# A nanobody against a UspA domain, replacement by replacement

Let's begin with the surface the nanobody covers. It takes in the target's N-terminal tail, a hydrophobic patch on neighbouring strands, and glutamate-bearing loops beside the end of a helix. The target is a UspA domain-containing protein from the Closterium peracerosum-strigosum-littorale complex. Every structure and binding outcome here is a computational prediction, not a measurement.

Target sequence: MAEEAVVKKRKVMVALDGSDFSRQAFDFAVAKIFRPEKDLVVLFNVRAASGDAGAENPILEEYKKLAEEKGLEHVTIEEKGDPREAIISTVEKESVDLLVIGSHGKGMTKRLLLGSVSDYCAHHSSCPVLIHRPQPKKA

Starting nanobody: QVQLVESGGGLVQAEGSLRLSCLVSGDISRIIAMGWYRQAPGKQREFVARIFESGNTVYADSVRGRFTISKDNSKKTLYLQMGSLQPEDTAVYYCRLGTYLIYWGQGTQVTVSS

Numbering runs sequentially along each chain, with no antibody scheme. All replacements are in the nanobody, and we compare each candidate with the current lead, initially this starting design.

## 1. Candidate G98Y

G98Y brings a large predicted loss. Gly98, in CDR3, only grazes the target's Lys9 and Glu73, and with tyrosine there the model finds no reliable placement for the nanobody. There may simply be no room for a ring.

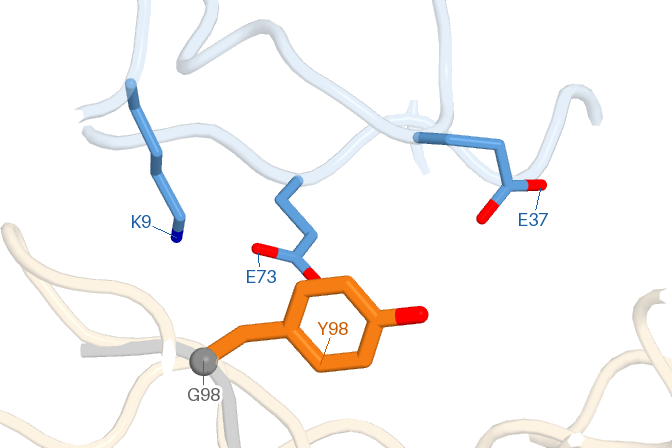
G98Y overlaid on the earlier design's pose, with the old side chain gray, the new one orange, and target Lys9, Glu37 and Glu73 blue. In every panel, a dashed line is a polar contact in that particular model; the text counts only contacts that most of the models share.

## 2. Candidate R50N

With R50N, predicted affinity decreases. Arg50, in CDR2, forms salt bridges to the target's Glu37 and Glu73 and a hydrogen bond to its Gly71 backbone. Asparagine hardly reaches Glu73, and the nanobody's Tyr37 also loses its hydrogen bond to target Glu37. This acidic spot appears to suit a long, positive side chain.

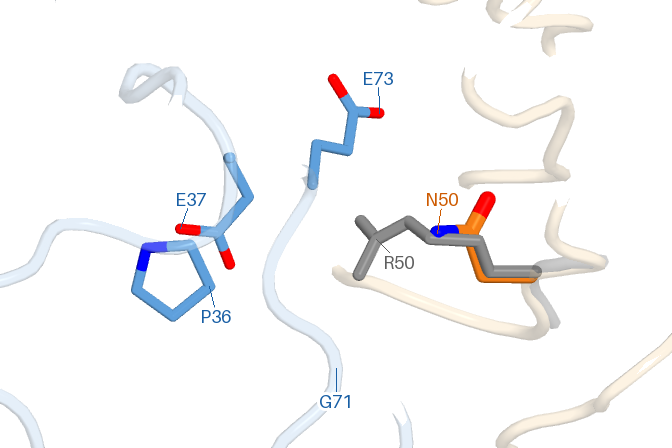
R50N beside target Glu37, Gly71 and Glu73.

## 3. Candidate S54N/I102F

S54N/I102F underperforms badly in silico. In the current lead, Ser54 of CDR2 hydrogen-bonds to target Glu68, while Ile102 of CDR3 pairs backbones with target Val7 and rests against Val7 and Lys9. The candidate has no dependable pose. Both side chains grow, but we cannot tell which is responsible.

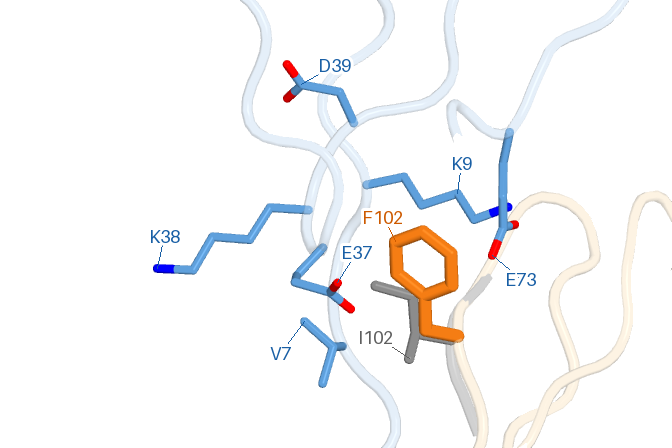
I102F near target Val7, Lys9, Glu37 and Glu73.

## 4. Candidate Y103R

Y103R is far less likely to bind, by the model. Tyr103, in CDR3, lies against the target's Val6, and arginine leaves the docking uncertain. A flexible, charged chain is plausibly a poor substitute for a ring against valine.

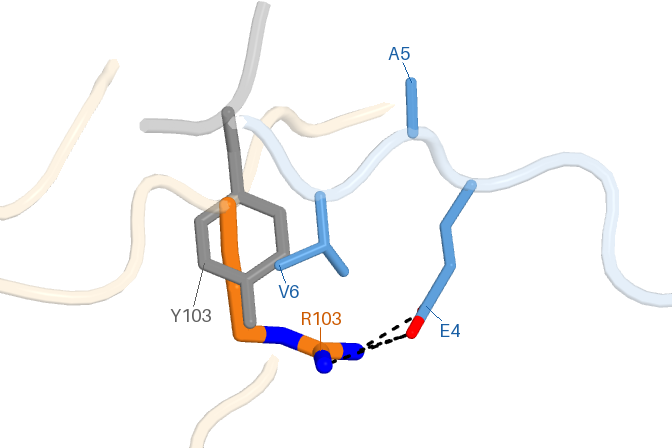
Y103R beside target Glu4, Ala5 and Val6.

## 5. Candidate I32A/Y100F

I32A/Y100F is predicted to diminish binding sharply. Ile32 of CDR1 and Tyr100 of CDR3 both cover the target's Leu40 and Val75, and Ile32 also touches Glu73. No convincing complex emerges. Alanine removes hydrophobic bulk and phenylalanine removes a hydroxyl, and either could matter.

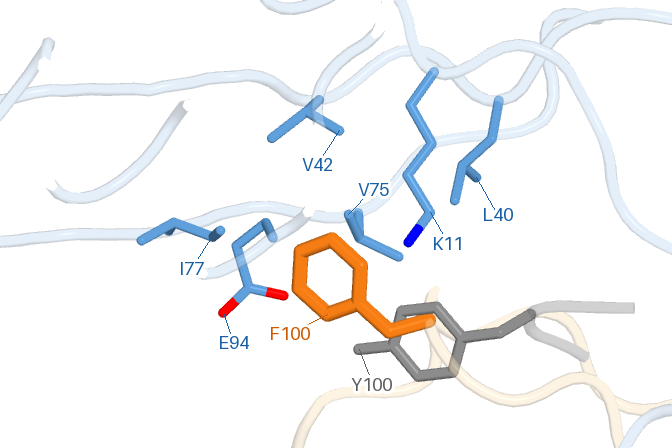
Y100F with target Lys11, Leu40 and Val75 nearby.

## 6. Candidate Y100V/Y103F

For Y100V/Y103F, predicted affinity falls steeply. The two tyrosines normally meet the target's Leu40 and Val75, and its Val6, respectively; without them the model cannot settle on a pose. Valine is the more drastic change, but its effect is not isolated.

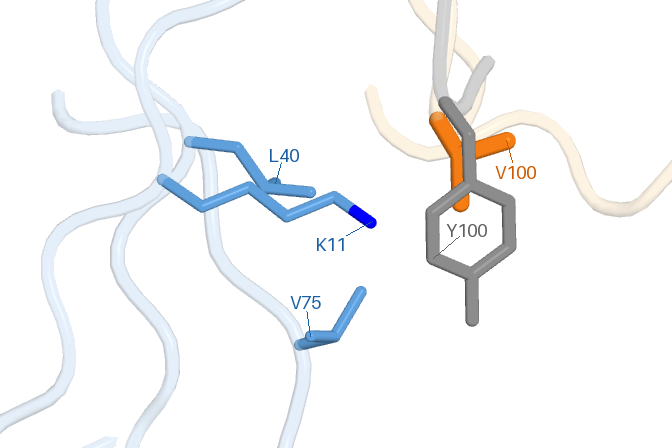
Y100V facing target Lys11, Leu40 and Val75.

## 7. Candidate Y100L

Y100L gives a predicted loss. Where tyrosine sits against the target's Leu40 and Val75, leucine merely brushes Lys9 and Leu40. Hydrophobicity alone seems insufficient here, and tyrosine's reach probably counts.

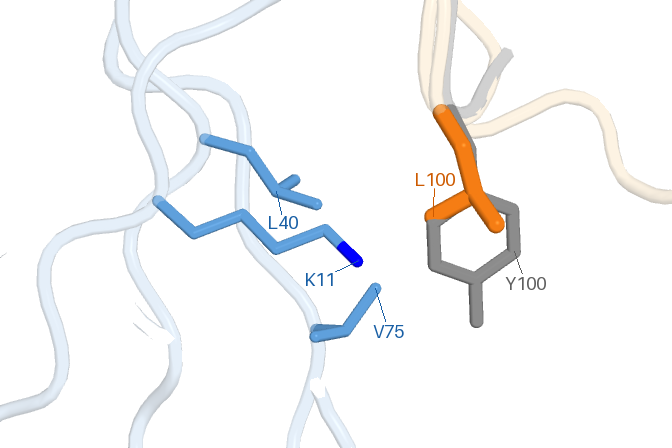
Y100L near target Lys11, Leu40 and Val75.

## 8. Candidate A33S

A33S outperforms the current lead in silico and takes its place. Ala33, in CDR1, touches the target's Glu73. Serine keeps that contact and adds a hydrogen bond, although the nanobody's Arg50 gives up its salt bridge to the same glutamate. A small hydroxyl group seems a good partner for this carboxylate.

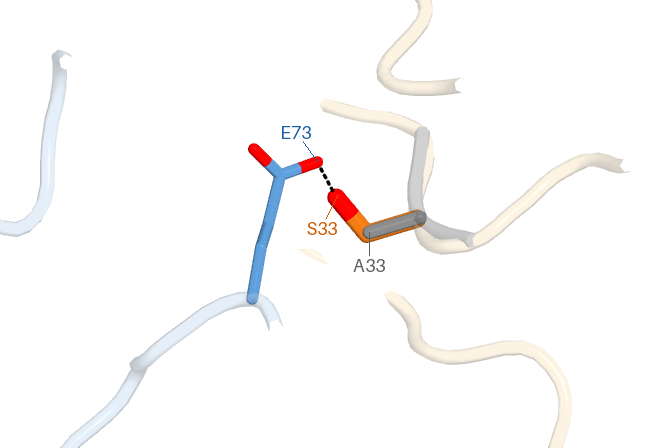
A33S beside target Glu73.

## 9. Candidate Y103K

Y103K is predicted to diminish binding greatly. Tyrosine's contact with target Val6 gives way to an unresolved pose. Lysine thus echoes arginine, suggesting that this position needs the ring, dislikes positive charge, or both.

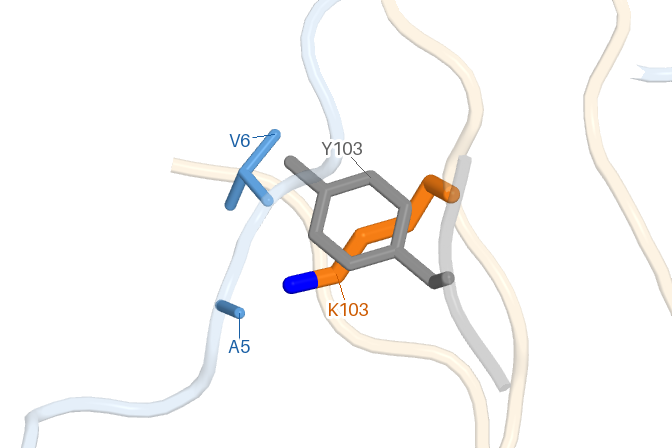
Y103K beside target Ala5 and Val6.

## 10. Candidate S33G

S33G makes the nanobody much less likely to bind, by the model. Serine's hydrogen bond to target Glu73 disappears, and glycine scarcely touches that residue. Glycine also lacks the packing alanine offered, and may loosen the loop.

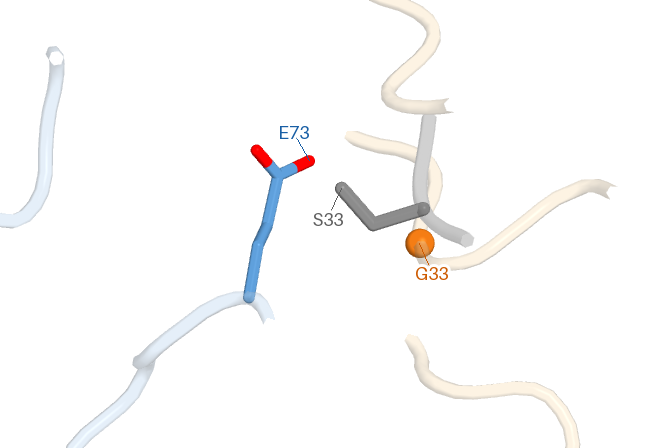
S33G next to target Glu73.

## 11. Candidate N56S/V58Y

N56S/V58Y yields a predicted gain and becomes the current lead. Both positions are in CDR2. Ser56 preserves asparagine's hydrogen bond to target Glu68 and nestles against it. Val58 only skims the target's Glu68 and Gly71, whereas Tyr58 spreads over Glu69, Lys70 and Gly71 at the helix end. That broader coverage is an appealing explanation, but neither replacement is tested alone.

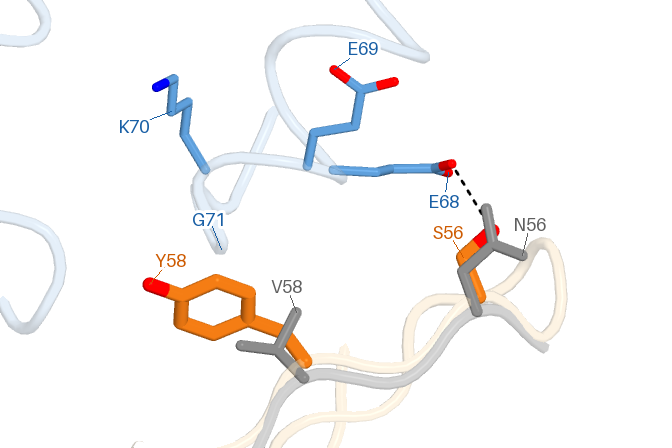
N56S/V58Y along target Glu68, Glu69, Lys70 and Gly71.

## 12. Candidate S33E/I102Y

With S33E/I102Y, predicted affinity decreases drastically. Ser33 ordinarily bonds to target Glu73, and Ile102 fits against target Val7 and Lys9, but this candidate has no trustworthy pose. Glutamate could repel Glu73, and tyrosine could crowd the tail. We cannot separate the two.

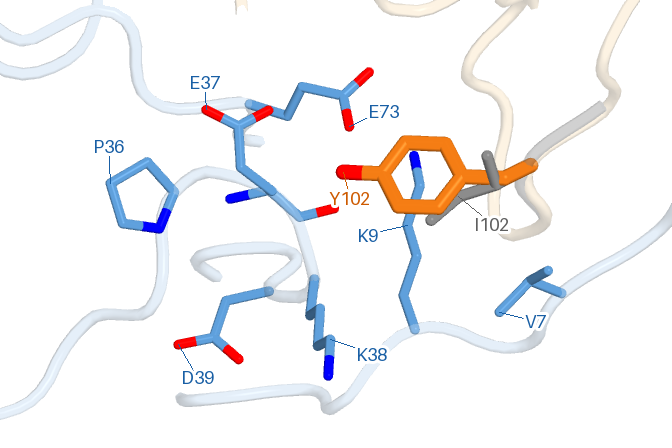
I102Y overlaid on the earlier design's pose, near target Val7, Lys9, Glu37 and Glu73.

## 13. Candidate Y100T

Y100T underperforms in silico. Threonine gives up tyrosine's contacts with target Leu40 and Val75, leaving only a glancing touch on Lys9. Like leucine, it seems too short, and its hydroxyl does not compensate.

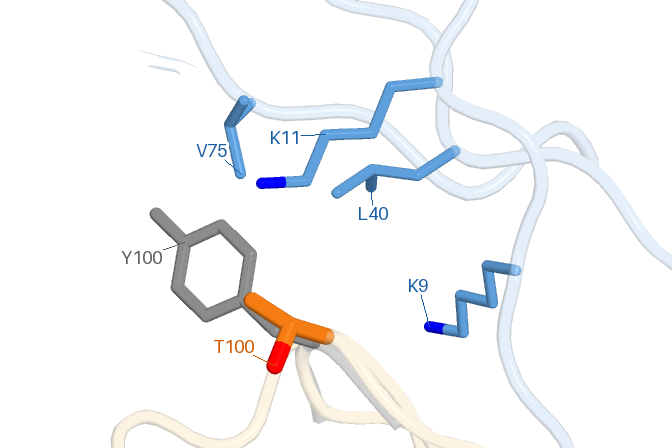
Y100T near target Lys9, Lys11, Leu40 and Val75.

## 14. Candidate L101Y

L101Y is predicted to boost binding, so we carry it forward. Leu101, in CDR3, contacts the target's Val6 and Lys8, and tyrosine adds Val7. The neighbouring Tyr100 gains a backbone hydrogen bond with target Lys9 and contact with Lys11, while letting go of Val75. The nanobody's Arg50 now leans on target Glu73. The broad ring may help seat CDR3 along the tail.

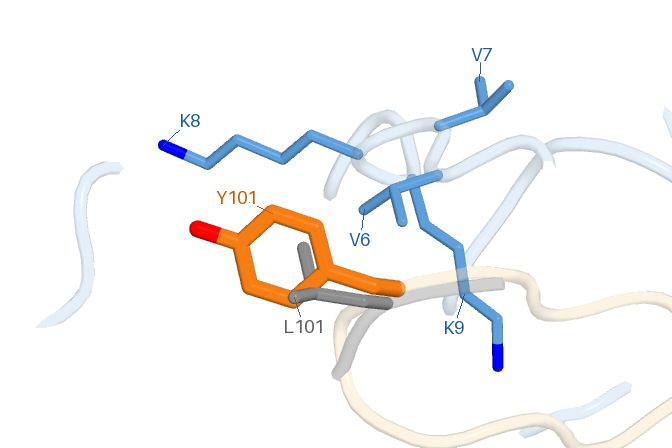
L101Y along target Val6, Val7, Lys8 and Lys9.

## 15. Candidate F52W

The result for F52W is a predicted loss. Phe52, in CDR2, lies against the target's Glu68, Gly71, Leu72 and His74. Tryptophan keeps these contacts and adds a hydrogen bond to the Leu72 backbone, so the contacts do not explain the outcome.

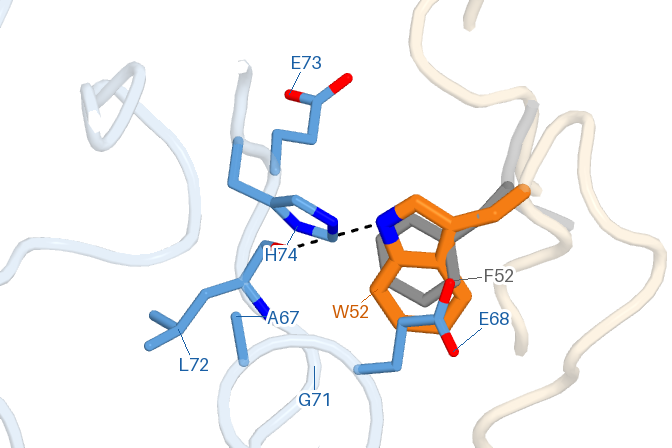
F52W among target Glu68, Gly71, Leu72 and His74.

## 16. Candidate I32F/Y101L

I32F/Y101L is far less likely to bind, by the model. Phe32 retains isoleucine's contacts with target Leu40 and Val75 but loses Glu73. Leu101 holds only target Lys8, releasing Val6 and Val7. We have already seen leucine trail tyrosine at 101, so that reversal probably contributes, while phenylalanine's share is unknown.

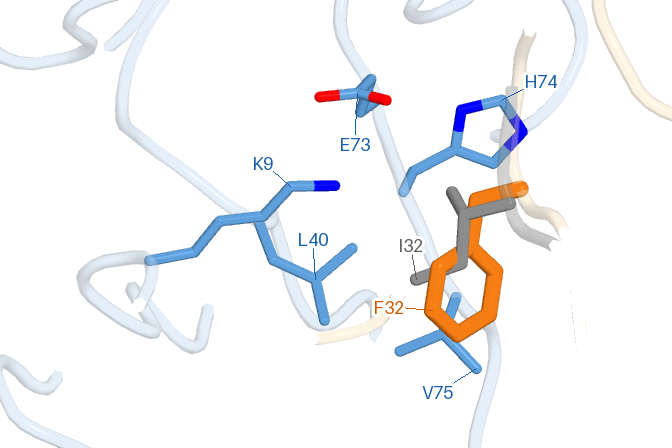
I32F near target Leu40, Glu73 and Val75.

## 17. Candidate T99K

T99K causes a large drop in predicted affinity. Lysine keeps the backbone hydrogen bond that Thr99, in CDR3, makes to target Lys9, but the nanobody's Tyr101 loses contact with target Val7. Positive charge near the tail's lysines may unsettle the loop.

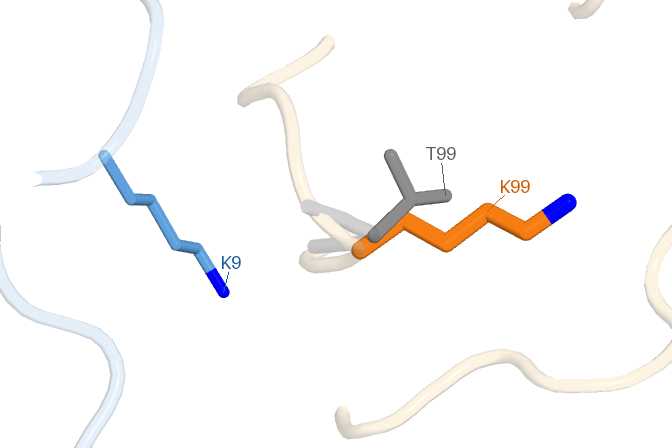
T99K beside target Lys9.

## What this surface asks of a binder

The best design carries A33S/N56S/V58Y/L101Y. It far outperforms the starting nanobody in silico, and its interface is predicted with confidence.

Final nanobody: QVQLVESGGGLVQAEGSLRLSCLVSGDISRIISMGWYRQAPGKQREFVARIFESGSTYYADSVRGRFTISKDNSKKTLYLQMGSLQPEDTAVYYCRLGTYYIYWGQGTQVTVSS

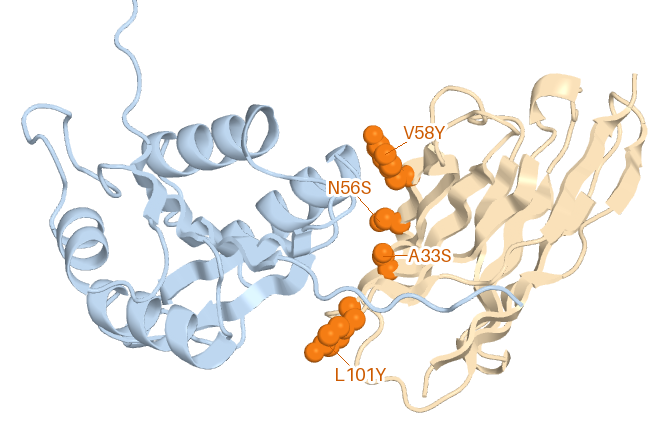
The final complex, with the target pale blue, the nanobody pale orange, and side chains that differ from the start as orange spheres.

Along the target's tail, the predictions favor a CDR3 that makes backbone hydrogen bonds with Val7 and Lys9. That means a small Gly98, an uncharged Thr99, and tyrosines at 100, 101 and 103 for broad contact. The nanobody's Ile32 covers the target's hydrophobic Leu40 and Val75, and its Ile102 rests on the tail, though neither position is varied alone.

Around the target's glutamates, they favor positive charge and hydroxyl groups. The nanobody's Arg50 and Tyr37 engage Glu37, Ser33 and Arg96 engage Glu73, and Ser54 and Ser56 engage Glu68. Its Phe52 and Tyr58 lay rings over the helix end and adjoining loop.

As for what to avoid, the predictions disfavor positive charge at nanobody positions 99 and 103, larger rings at 52, and bulk at 98. They also disfavor glycine at 33 and shorter side chains at 50 and 100.